The target, a DUF4258 domain-containing protein: MVAMKFKCTQYFQAVRTRPDRAMIEDDWILRTLQSPDHEVIQADGRIRRWKRIEEREGRYLRVILLPDGETVHNAFFDRRFKL

The starting binder, a nanobody: QVQLVESGGGSVQAGGSLRLSCAASGSISNIIFTGWYRQAPGKQRELVAAIIKGGRLLYADFVKGRFTISRDNAKNTVYLQMNSLKPEDTAVYYCKAETTTSGWYVRLFDYWGQGTQVTVSS

Numbering runs sequentially along each chain, without an antibody scheme. The site comprises target K5 to Q13, which meets the binder's CDR3 loop, and the target stretches E39 to I47 and L66 to T71, which mainly face CDR1 and CDR2. Every structure and binding outcome here is computed rather than measured. Each candidate is made from the best design so far, called the baseline, and compared with it.

## Candidate 1

Problem: We change E to L at position 98, T to F at 100 and V to P at 106. E98 grazes target P67, and T100 grazes target L66. V106 rests on target T9 and forms backbone hydrogen bonds with C8 and Q10. What happens to binding?

Solution: Predicted binding falls sharply, and no reliable pose emerges. Proline lacks an amide hydrogen and may break the backbone pairing, though its effect is not isolated.

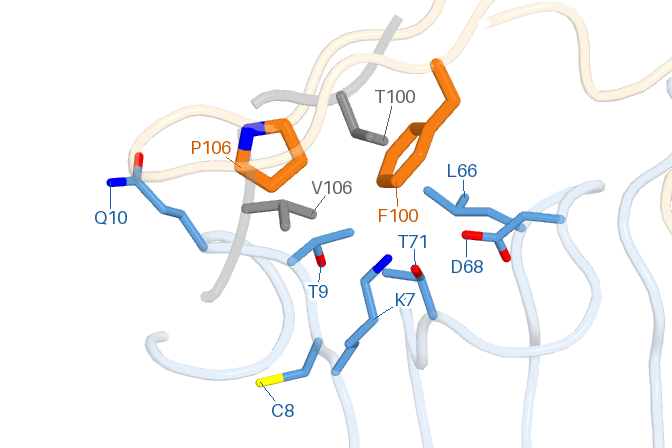
V to P at 106 and T to F at 100 near target C8, Q10 and L66, with old side chains gray, new ones orange and target residues blue. Dashes in these pictures mark polar contacts in a single prediction; the text counts only contacts that most of the models share.

## Candidate 2

Problem: Say we change only V to L at position 106, against target T9. Gain, loss or no real change?

Solution: A large predicted loss, with uncertain placement. Valine's compact, strand-favoring shape may support the backbone pairing better.

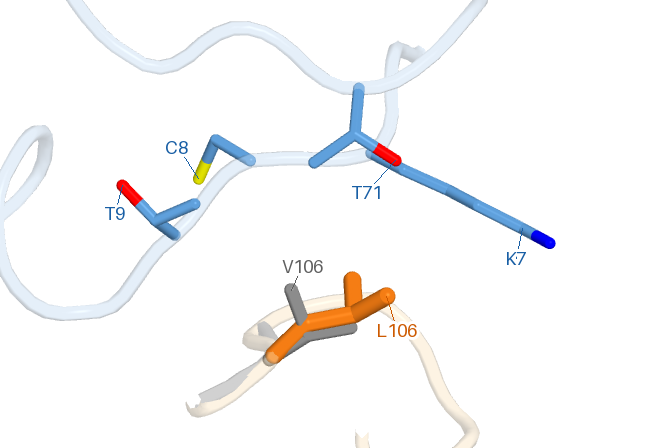
V to L at 106 near target K7, C8 and T9.

## Candidate 3

Problem: Binder W104 lies against target K5, F6 and K7 and pairs with C8's backbone. Does W to R at position 104 make a weaker or stronger partner?

Solution: Weaker, the prediction says. R104 keeps the pairing and hydrogen-bonds to target M4's backbone, but loses the packing. A positive charge probably suits these lysines less than a broad ring does.

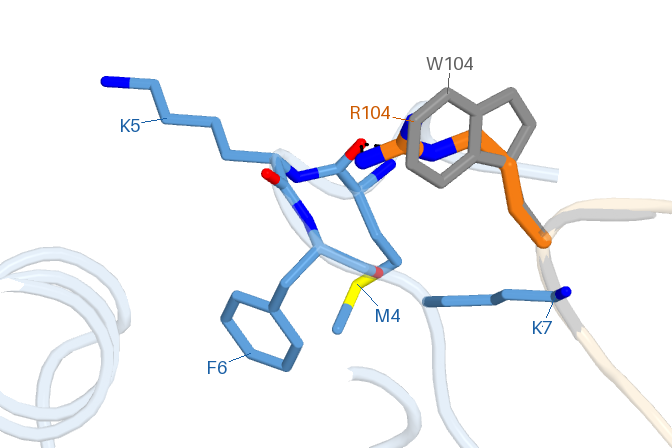
W to R at 104 beside target M4 to K7.

## Candidate 4

Problem: Binder R56 contacts target I41, W104 covers target K5 to K7, and L108 meets target L66. What follows from R to L at position 56, W to D at 104 and L to F at 108?

Solution: Computed binding becomes much weaker, without a dependable pose. Losing tryptophan plausibly contributes, as the previous candidate suggests.

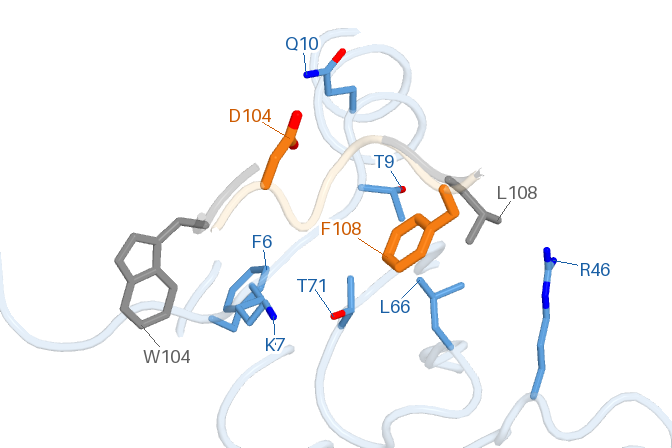
L to F at 108 and W to D at 104, overlaid on the baseline pose near target F6, K7 and L66.

## Candidate 5

Problem: Binder G103 only brushes target K7. What happens with G to E at position 103?

Solution: Predicted binding drops steeply, and the binder's placement is unclear. Any attraction to lysine may matter less than glycine's small size or backbone freedom.

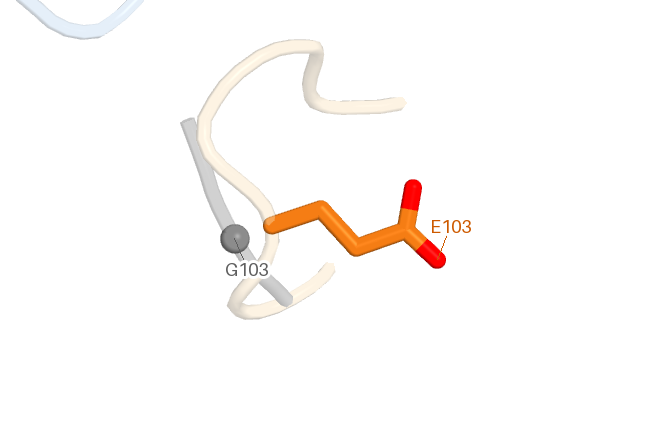
G to E at 103, with no target residue close enough to draw.

## Candidate 6

Problem: Say we introduce R to E at position 107, which leans on target Q10. Gain, loss or neither?

Solution: No real change is predicted, so the baseline stays. E107 still meets target Q10, and binder F33 gains contact with target D44. Charge seems unimportant here.

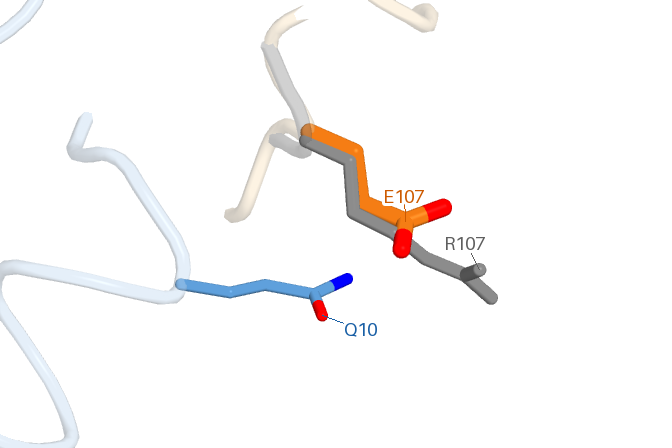
R to E at 107 beside target Q10.

## Candidate 7

Problem: We combine W to F at position 104, V to L at 106 and R to D at 107, all lining target K5 to Q10. Weaker or stronger?

Solution: Much weaker in the prediction, with no trustworthy pose. L106, already damaging alone, could be enough to explain it.

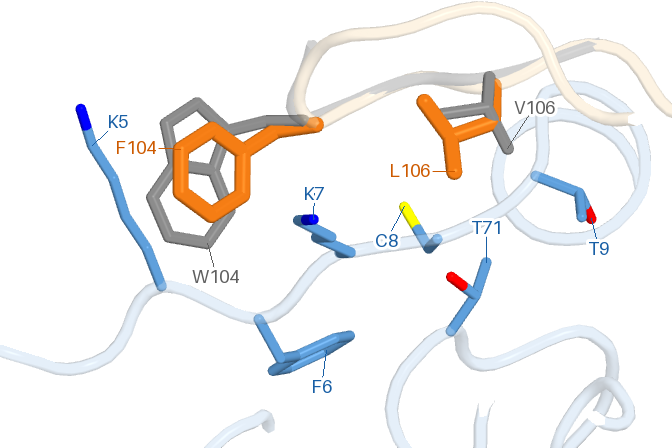
W to F at 104 and V to L at 106 along target K5 to T9.

## Candidate 8

Problem: Binder G54 has no steady contact, W104 covers target K5 to K7, and R107 meets target Q10. What follows from G to N at position 54, W to R at 104 and R to E at 107?

Solution: Modelled binding weakens, and the contacts are unresolved. This is consistent with the cost of R104 alone.

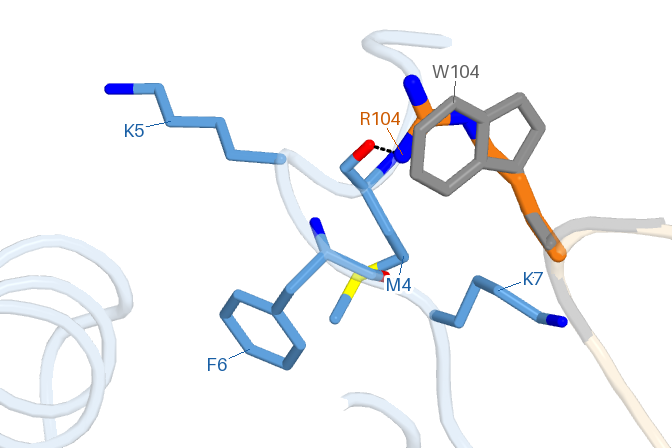
W to R at 104 near target M4 to K7.

## Candidate 9

Problem: Binder F33 and I52 both rest on target P67, while G54 lacks a steady partner. What happens with F to R at position 33, I to T at 52 and G to L at 54?

Solution: Predicted binding goes up, and all three mutations enter the baseline. R33 and T52 keep contact with target P67, R33 also meets target D44 and hydrogen-bonds to its backbone, and L54 reaches target D68. Bridging the two target loops may help, but no single mutation can take the credit.

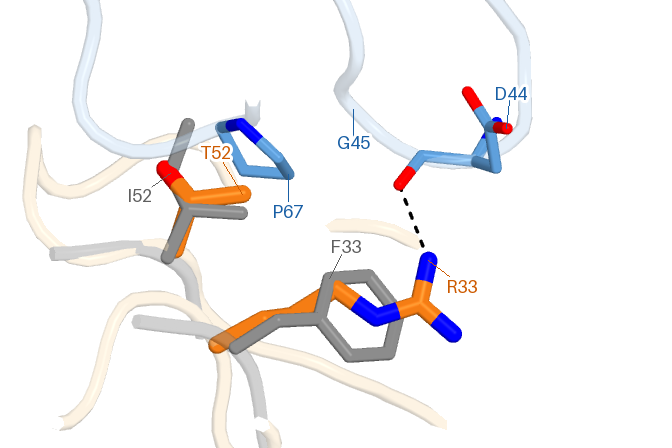
F to R at 33 and I to T at 52 near target D44, G45 and P67.

## Candidate 10

Problem: Say we introduce L to S at position 58, which presses against target D44 and G45. Gain, loss or neither?

Solution: A predicted gain, and S58 joins the baseline. It merely grazes target A43, while binder L54 now also reaches target G69. A small polar residue may suit this acidic turn and let CDR2 settle.

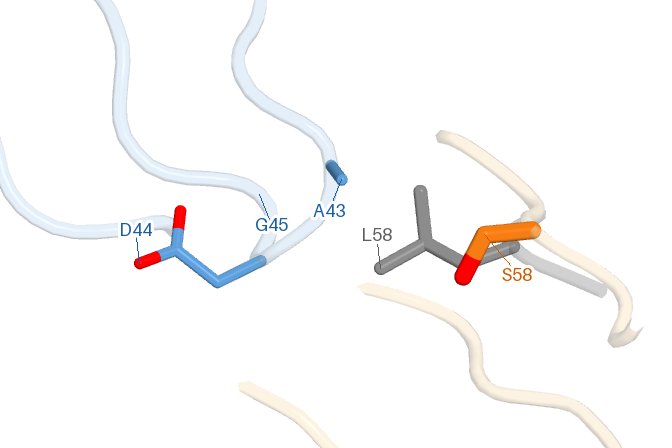
L to S at 58 beside target A43, D44 and G45.

## Candidate 11

Problem: Binder T52 sits against target P67. Does T to W at position 52 make a weaker or stronger partner?

Solution: Far weaker, as modelled, with no settled pose. A space that accepts isoleucine or threonine is probably too tight for tryptophan.

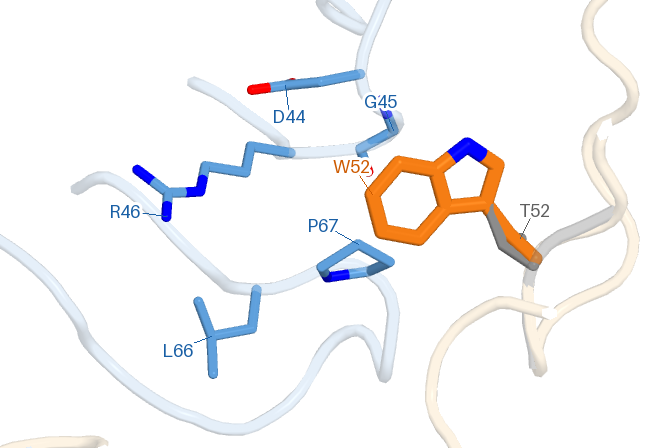
T to W at 52, overlaid on the baseline pose near target D44, R46 and P67.

## Candidate 12

Problem: Binder S58 grazes target A43, Y105 contacts target C8 and Q13, and L108 meets target L66. What follows from S to T at position 58, Y to F at 105 and L to H at 108?

Solution: Predicted binding becomes far weaker, leaving no reliable contacts to explain why. Losing the tyrosine hydroxyl or the leucine's hydrophobic contact might contribute.

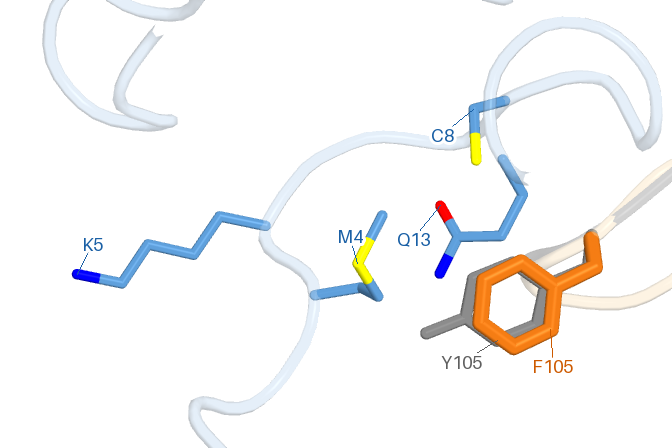
Y to F at 105 near target C8 and Q13.

## Candidate 13

Problem: What happens with G to D at position 103, where the binder lightly touches target K7?

Solution: Computed binding falls greatly. D103 still only brushes that lysine, and binder L54 loses target G69. Replacing glycine may reshape CDR3 and shift the binder.

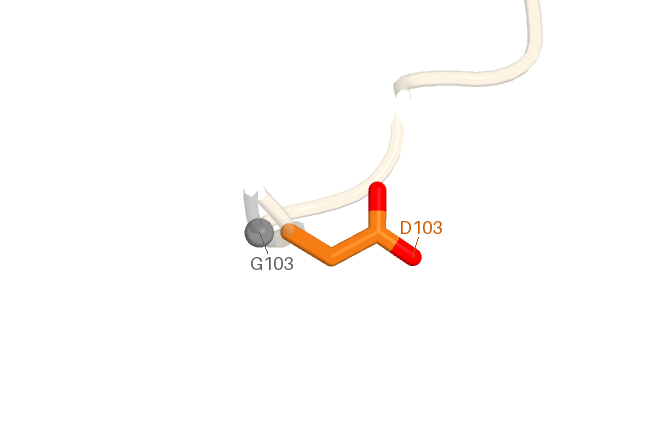
G to D at 103, with no target residue near enough to show.

## Candidate 14

Problem: Say we try G to S at position 103, placing a small, neutral side chain by target K7. Gain, loss or neither?

Solution: A large predicted loss, with the pose in doubt. Since E, D and S all fare badly, the loop probably needs glycine itself.

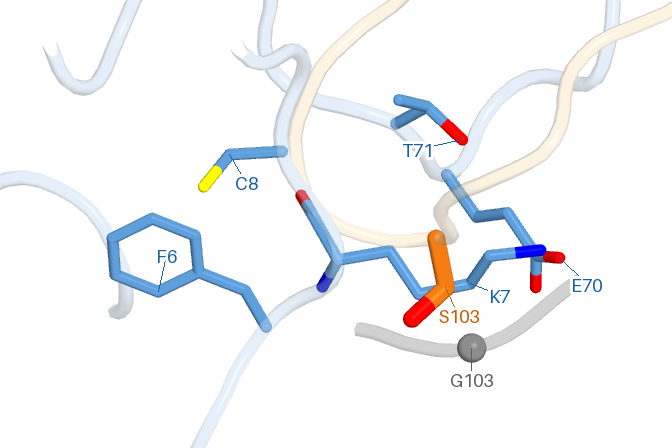
G to S at 103, overlaid on the baseline pose near target K7, E70 and T71.

## Candidate 15

Problem: Binder I32 nestles against target L66, P67 and D68. Does I to K at position 32 make a weaker or stronger partner?

Solution: Much weaker by prediction, with no clear placement. Burying a charge against leucine and proline likely outweighs any attraction to the aspartate.

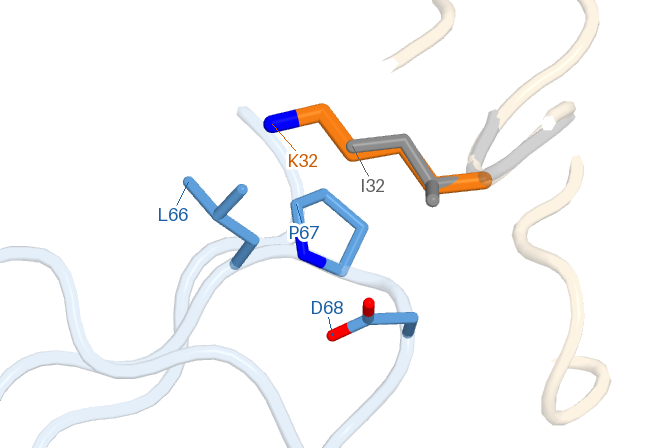
I to K at 32, overlaid on the baseline pose beside target L66, P67 and D68.

## Candidate 16

Problem: Binder T100 scarcely reaches target L66. What consequence does T to Y at position 100 have?

Solution: Predicted binding becomes much weaker. Yet Y100 hydrogen-bonds to target K7 and D68 and lies against L66 and D68. Binder V106 gains target K7, while binder L54 loses target G69. These contacts do not readily explain the drop, though the larger ring may displace the binder.

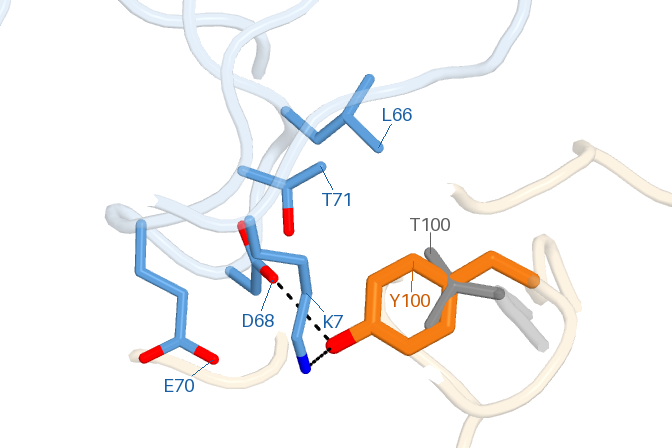
T to Y at 100 near target K7, L66 and D68.

## Candidate 17

Problem: Binder I32 covers target L66 to D68, L54 meets target D68 and G69, and T100 grazes target L66. What happens with I to G at position 32, L to I at 54 and T to A at 100?

Solution: Modelled binding goes far down, without a convincing pose. Removing I32's hydrophobic side chain is a plausible cause, though the mutations cannot be separated.

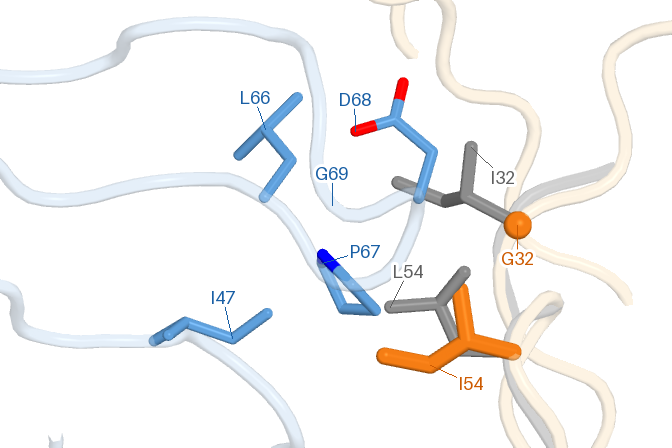
L to I at 54 and I to G at 32, overlaid on the baseline pose near target L66 to G69.

## The resulting design

The best design is candidate 10: QVQLVESGGGSVQAGGSLRLSCAASGSISNIIRTGWYRQAPGKQRELVAAITKLGRLSYADFVKGRFTISRDNAKNTVYLQMNSLKPEDTAVYYCKAETTTSGWYVRLFDYWGQGTQVTVSS

It carries F to R at position 33, I to T at 52, G to L at 54 and L to S at 58. Its predicted binding is far better than the start's, and its interface is modelled with moderate confidence.

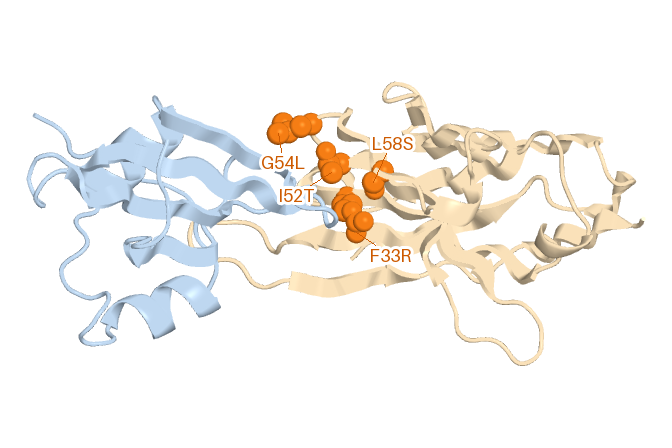
The final complex, target pale blue and binder pale orange, with mutated side chains as orange spheres.

What does this target want? In CDR3, the predictions favor glycine at 103, a broad aromatic ring at 104 and compact valine at 106, with backbone pairing to target C8 and Q10. Binder Y105 and L108 add packing, while position 107 accepts either R or E.

Around target L66 to G69, they favor hydrophobic I32 on the binder, together with the combination of R33, T52 and L54, whose arginine also reaches target D44. Small, polar serine is preferred to leucine at 58, and binder R56 rests on target I41 and forms a salt bridge with target E39.

The predictions argue against bulky rings at 52 or 100, charge at 32 or 104, and even modest replacements of G103 or V106. Extra contacts alone do not ensure better predicted binding.